# Binding an exposed strand on a FeoA-like domain

An exposed β-strand offers backbone hydrogen bonds, but water can satisfy those too. A binder must pair with the strand while also fitting the greasy and charged side chains around it. That is the problem posed by this site on the ferrous iron transporter FeoA-like domain-containing protein.

Target sequence: MTLRDCPRAMRVVVDGVDLDERHRFRLCEIGLAPGAGLRVVQRGAFGGRVIAFGDERVAVDGATARAVRVRFAQDEHTQDDVA

Starting minibinder, 94 residues: GLERIFREAGIDPAADVETLRAAQRGSFSELREILRRTARSLGYEPRHARSTLVNLGDNPVGFAAIVVDAARSEGYDPRAFYRAFIAQVEAALR

Structure prediction before any mutation:
Amino acid sequence: MTLRDCPRAMRVVVDGVDLDERHRFRLCEIGLAPGAGLRVVQRGAFGGRVIAFGDERVAVDGATARAVRVRFAQDEHTQDDVA
Amino acid sequence: GLERIFREAGIDPAADVETLRAAQRGSFSELREILRRTARSLGYEPRHARSTLVNLGDNPVGFAAIVVDAARSEGYDPRAFYRAFIAQVEAALR
Repeated sequence: MTLRDCPRAMRVVVDGVDLDERHRFRLCEIGLAPGAGLRVVQRGAFGGRVIAFGDERVAVDGATARAVRVRFAQDEHTQDDVA
Repeated sequence: GLERIFREAGIDPAADVETLRAAQRGSFSELREILRRTARSLGYEPRHARSTLVNLGDNPVGFAAIVVDAARSEGYDPRAFYRAFIAQVEAALR
């Protein structure tokens, strides 16, 4: 699934980023890359998302949300994944 | 749509397109600083150590929508936050 499809409050891990190298590098700069754990805290009105990971809150647009593939963080659940 | 969201927030991003485009091109470091200044200018203490915006679509009006989303996720007044954000971006462009 993509970040756009992700339910709120669900812990997920980035599985891939379907963007060109320049955009992937830019997202990697803030830590939004394969293996990053995150949670959707708000669905934006124009297909955007507000996500939490680490001590960051990031508002992303719909184009970004469609490009970031995620999977559920099943066997990686820990107590510190929760804010 | 976007028109309804902006009407409910009481903003008109069409008047701010050039400023929004400039903000859209900012580095994540610059956007973090602008967001921090914006919150403080309204008397808010930033609640998260690092907050930023990602708008990879080339749509400045869509960028305004994620500024509103960010304000709402923090519990800020979206209209006041958006207006202050525009002012901070304009100040940074000088």

The binder lays its own strand along target R57 to D61, with helices and loops covering the surface on either side. All structures and binding effects here are computed predictions, not experimental findings. Each candidate is made from the running best and compared with it.

## Around the target's strand

Binder E74, in helix 4, only grazes target R57. Does E to D at position 74 give the target a stronger partner than the starting design?

No, an equivalent one is predicted, and the start remains the running best. D74 has no steady target contact, while binder S51 gains contact with target R57 and binder I5 leaves target A45. Shortening so marginal a side chain probably costs little here.

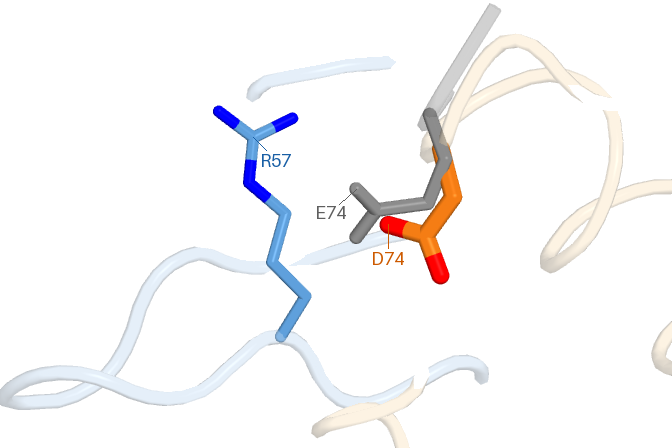
E to D at position 74 beside target R57, with the old side chain gray, the new one orange and the target's residues blue. Only one of the repeated predictions is pictured each time, with dashes for its possible hydrogen bonds; the text follows the consensus of the predictions, so the two can differ.

Binder G62 brushes target F46, and binder I66 rests on target A59 and D61. How is binding affected by G to E at position 62 together with I to L at position 66?

Very positively, in the prediction, and this candidate becomes the running best. E62 lies against target F46, despite the like charge of target D61 nearby, and L66 adds target V60 to the old contacts. Binder S51, D69 and S73 gain hydrogen bonds, although binder N55 and L56 each lose some packing. Helix 4 may sit more snugly, but neither mutation can be credited alone.

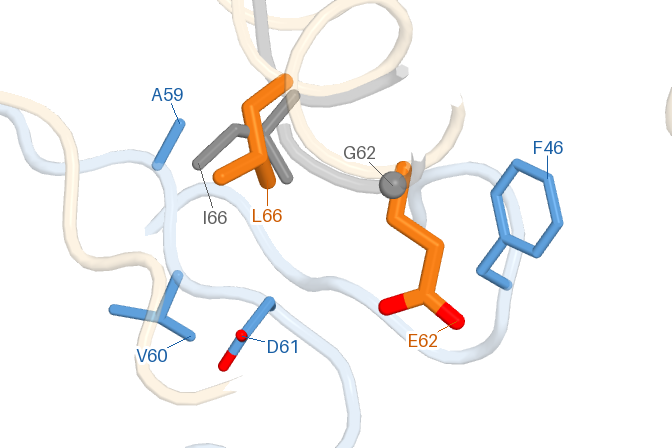
G to E at position 62 and I to L at position 66, with target F46, A59, V60 and D61.

Binder F28 covers target R26, L27 and I30, while binder H48 leans on target R57. Following F to L at position 28 and H to R at position 48, how does the binder compare with the running best?

It is predicted to bind worse. L28 reaches only target I30, and R48 finds no lasting contact. Leucine probably covers too little of the target's helix, though the loss at position 48 could matter too.

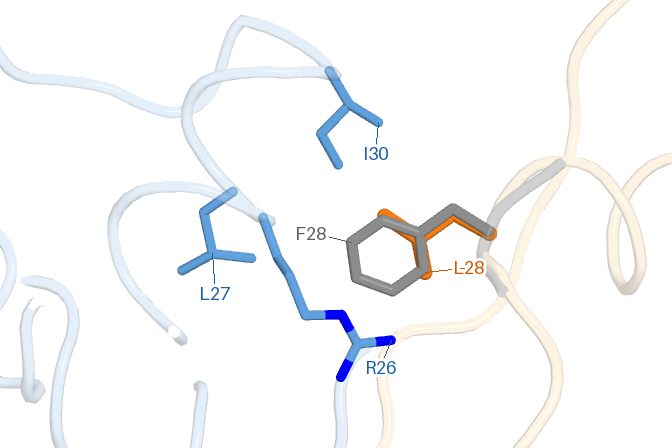
F to L at position 28, with target R26, L27 and I30.

Binder D69 sits against target G44 and hydrogen bonds to the backbone of target A45, while its own backbone bonds to target Q42. Does D to R at position 69 make a stronger partner?

No, a far weaker one is predicted. The candidate cannot be placed reliably on the target, so its contacts are unknown. A short carboxylate can accept a hydrogen bond from a backbone amide, a job that the long, positive arginine presumably cannot take over.

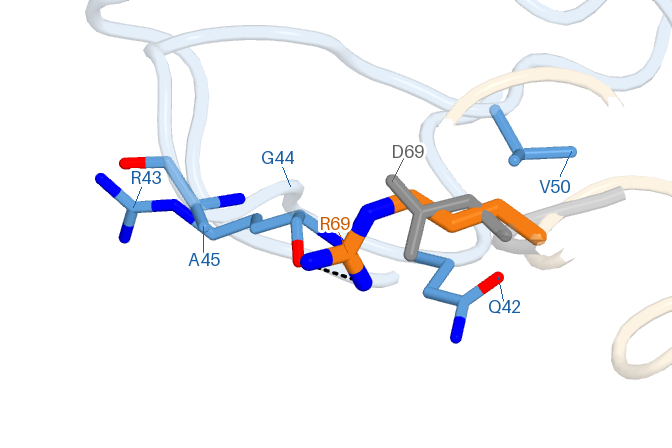
D to R at position 69, with target Q42, G44, A45 and V50.

Binder R32 skims target I30, and binder S51 hydrogen bonds to the backbone of target R57. How is binding affected by R to F at position 32 with S to N at position 51?

Negatively, as modelled. F32 holds no steady contact and N51 only brushes target R57, although binder A49 gains a backbone bond with target D55. Losing serine's bond or adding an unused ring could each be responsible.

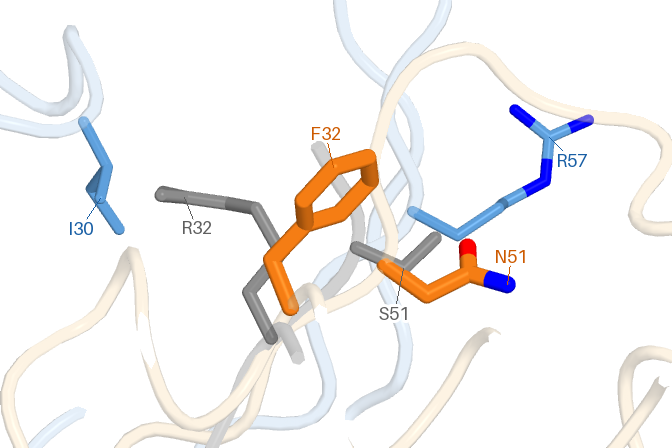
R to F at position 32 and S to N at position 51, with target I30 and R57.

With E62 and L66 in place, binder E74 still just reaches target R57. Following E to D at position 74 in this background, how does the binder compare with the running best?

It is expected to bind worse. D74 also grazes target R57; binder S73 gains a hydrogen bond to that residue, and binder S51 loses its bond to the backbone there. This exchange may be unfavorable, and it suggests that a mutation's effect depends on its surroundings.

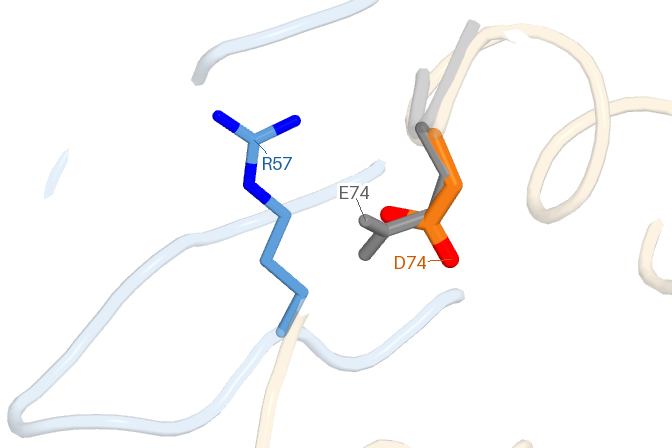
E to D at position 74, with target R57.

## The flanking helices and the target's F46 loop

Binder L56 nestles among target L19, H23 and T64, with its backbone bonded to target D61. Does L to F at position 56 give the target a stronger partner?

No, the predicted binding is about equal, so leucine stays. F56 keeps the backbone bond and target L19 and H23, but trades target T64 for R26 and L27. The gains and losses plausibly cancel.

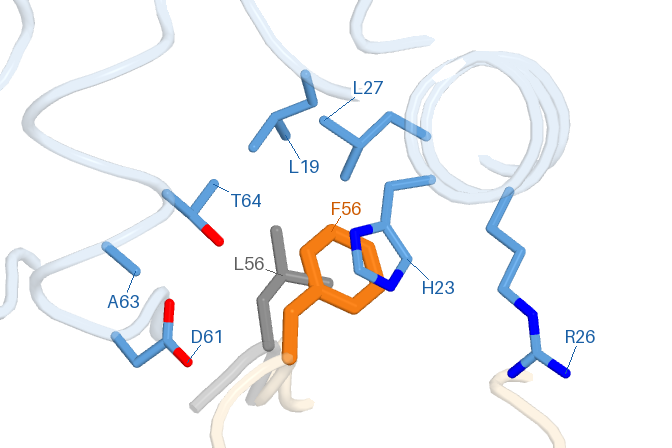
L to F at position 56, with target L19, H23, R26, L27, D61 and T64.

Binder E3, in the loop before helix 1, has no steady hold on the target. How is binding affected by E to P at position 3?

Positively, by prediction, and P3 joins the running best. Its ring packs against target F46. Proline suits aromatic surfaces and restricts the backbone, so both packing and a stiffer loop may help.

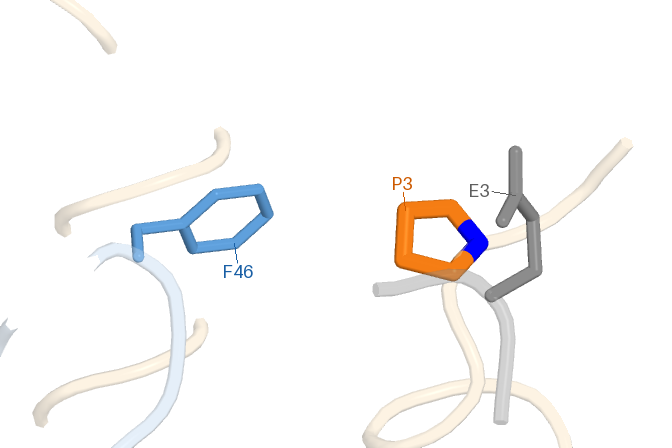
E to P at position 3, with target F46.

Binder I5, in helix 1, rests on target A45. Following I to F at position 5, how does the binder compare with the running best?

It is computed to bind worse. F5 still meets target A45, but binder P3 and V61 lose target F46 while binder L2 gains it. The larger side chain seems to disturb its neighbors' packing.

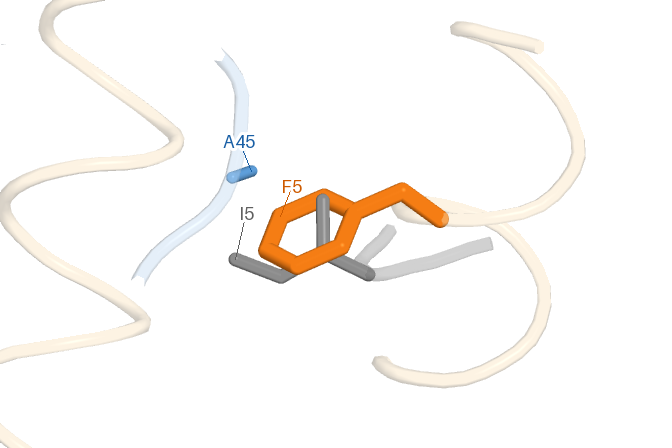
I to F at position 5, with target A45.

## The binder's strand and its neighboring helices

In the running best, binder S51 now makes only glancing contact with target R57. Does S to D at position 51 make a stronger partner?

No, an equivalent one is predicted, and serine stays. D51 touches target R57 just as lightly, so the opposite charges apparently form no useful pair. Elsewhere, binder R32 gains a salt bridge to target E56 while binder E62 nears the like charge of target D61, effects that may offset each other.

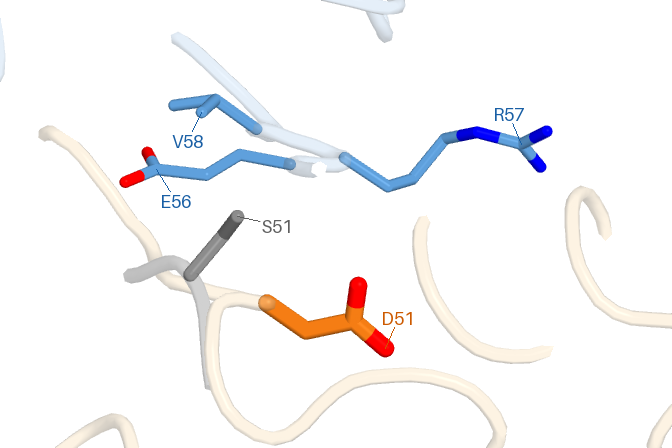
S to D at position 51, with target E56, R57 and V58.

In helix 4, binder A65 touches target F46, and binder L66 covers target A59, V60 and D61. How is binding affected by A to E at position 65 with L to M at position 66?

Very negatively, in the prediction. M66 keeps the same partners, and E65 even adds target G44 and a hydrogen bond to the backbone of target A45. However, binder I5 and F6 lose target A45 and F46, and binder N55 loses its bond to target D61. Binder E62 bonds to the backbone of target G62 but presses against the acidic target D61. Crowding and repulsion are plausible causes, though the two mutations cannot be separated.

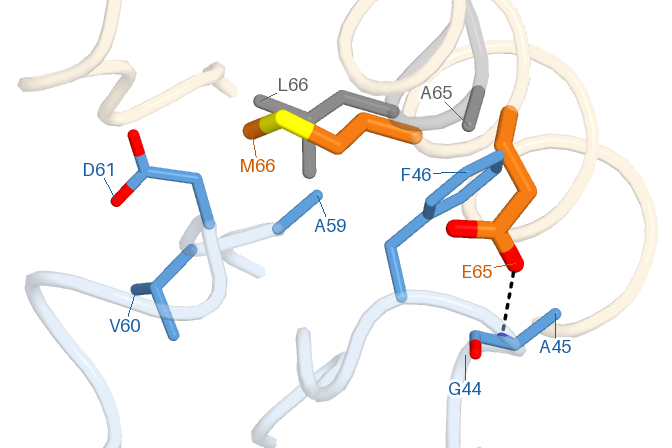
A to E at position 65 and L to M at position 66, with target G44 to F46 and A59 to D61.

Binder L53, on the strand, grazes target A59, and binder R72, in helix 4, lies against target Q42. Following L to Y at position 53 and R to Y at position 72, how does the binder compare with the running best?

It is predicted to bind far worse. Y53 settles on target A59 and binder R32 pairs with target E56, but Y72 hardly reaches target Q42. Binder V54 also loses target T64, and binder N55 its bond to target D61. The added bulk may loosen that end of the strand.

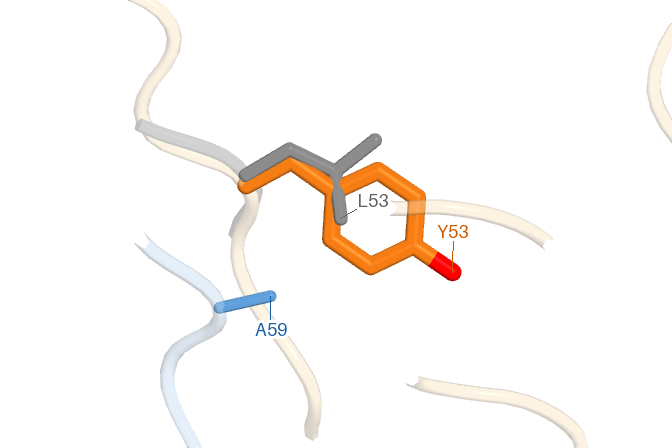
L to Y at position 53, with target A59.

Binder T52 touches target I30 and pairs backbones with target A59; binder L56 meets target L19, H23 and T64. Does T to A at position 52 with L to I at position 56 make a stronger partner?

No, a comparable one is expected, and neither mutation is kept. A52 pairs with target R57 and A59 and touches target V58. I56 adds target A63, while binder V61 loses target F46. Preserved strand pairing and nonpolar cover probably explain the tolerance.

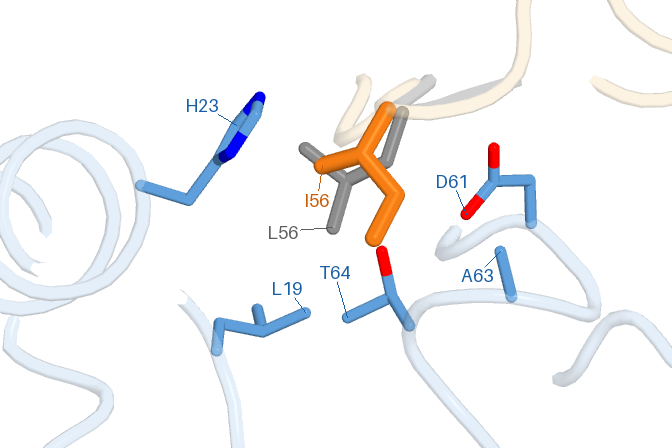
L to I at position 56, with target L19, H23, D61, A63 and T64.

Binder F6, in helix 1, packs against target F46, while binder L56 occupies its patch of target L19, H23 and T64. How is binding affected by F to E at position 6 with L to Q at position 56?

Negatively, as computed. E6 makes no lasting contact, and binder P3 and I5 lose target F46 and A45. Q56 keeps most of leucine's contacts, exchanging target T64 for A63. Breaking the nonpolar cluster around target F46 is a likely cause, though glutamine's polarity may contribute.

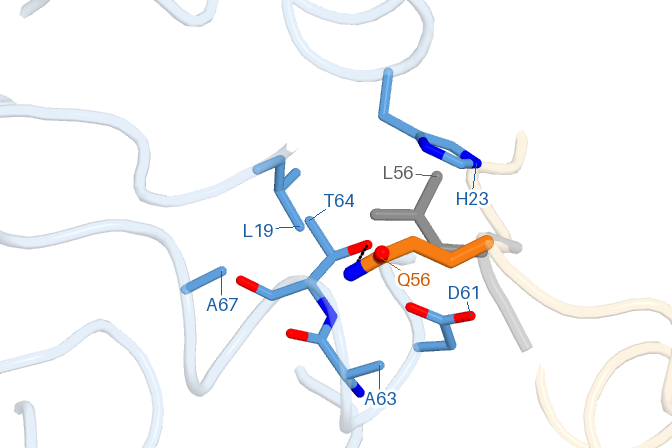
L to Q at position 56, with target L19, H23, D61, A63 and T64.

## Beside target E56, R57 and V58

Binder S51 and E74 each brush target R57. Following S to Q at position 51 and E to R at position 74, how does the binder compare with the running best?

It is predicted to bind better, and both mutations are carried forward. Q51 lightly touches target E56 and R57, and R74 packs against target R57 despite their shared charge. Binder R32 gains a salt bridge to target E56 and binder R50 a backbone bond with target R57, while binder E62 nears target D61. Better packing and pairing may outweigh the repulsions, but each mutation's share is unknown.

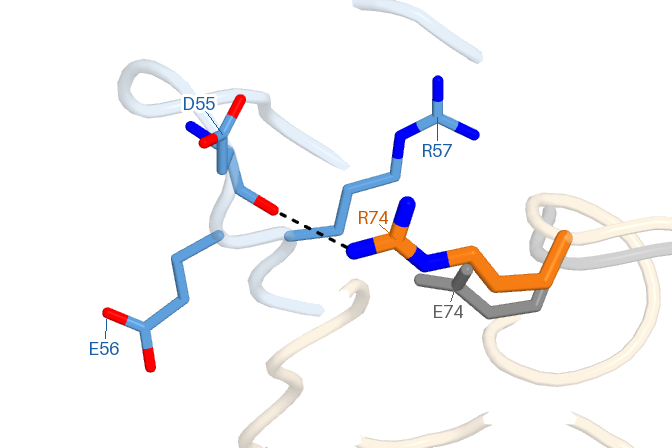
E to R at position 74, with target D55, E56 and R57.

Binder T52 now pairs backbones with target R57 and A59 and rests on target V58. Does T to V at position 52 give the target a stronger partner?

No, a weaker one is predicted, so threonine stays. V52 retains all those interactions and adds target I30, so the contacts do not explain the result.

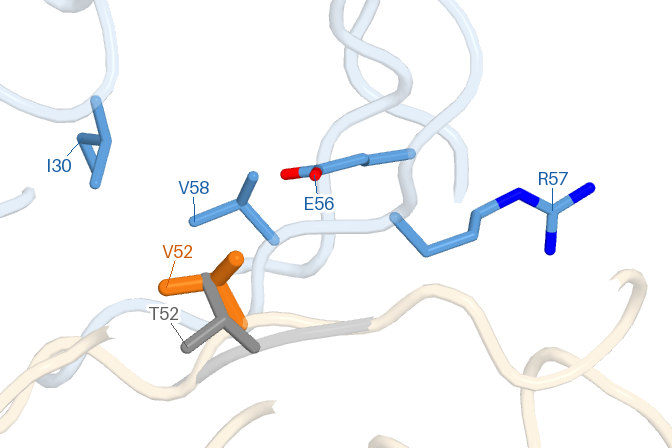
T to V at position 52, with target I30, E56, R57 and V58.

## The whole interface

The best design overall carries P3, Q51, E62, L66 and R74. It is predicted to bind far better than the start, with a confidently modelled interface.

Final sequence: GLPRIFREAGIDPAADVETLRAAQRGSFSELREILRRTARSLGYEPRHARQTLVNLGDNPVEFAALVVDAARSRGYDPRAFYRAFIAQVEAALR

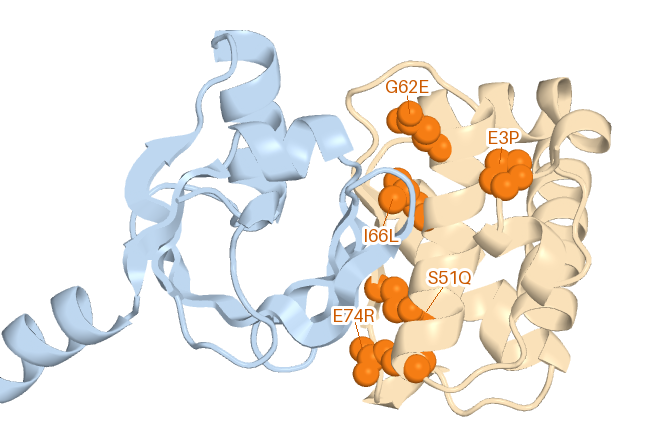
The final complex, with the target pale blue, the binder pale orange and side chains that differ from the start as orange spheres.

The predictions favor a binder whose R50, T52 and V54 pair backbones with the target's strand, supported by a salt bridge from binder R32 to target E56. Against the target's helices, they favor an aromatic residue at binder position 28 and a nonpolar one at 56, where several shapes are tolerated. Around target A45 and F46, they favor the nonpolar cluster of binder P3, I5 and F6. Helix 4 does best with E62 and L66 together, a small residue at 65 and a short hydrogen bond acceptor at 69, while R74 is favored in combination with binder Q51.

The predictions argue against arginine at binder position 69, phenylalanine at 5 and valine at 52, and strongly against the binder pairs E65 with M66 and Y53 with Y72. They tolerate like charges where the side chains also pack, but tend to disfavor a new contact that costs the neighbors theirs.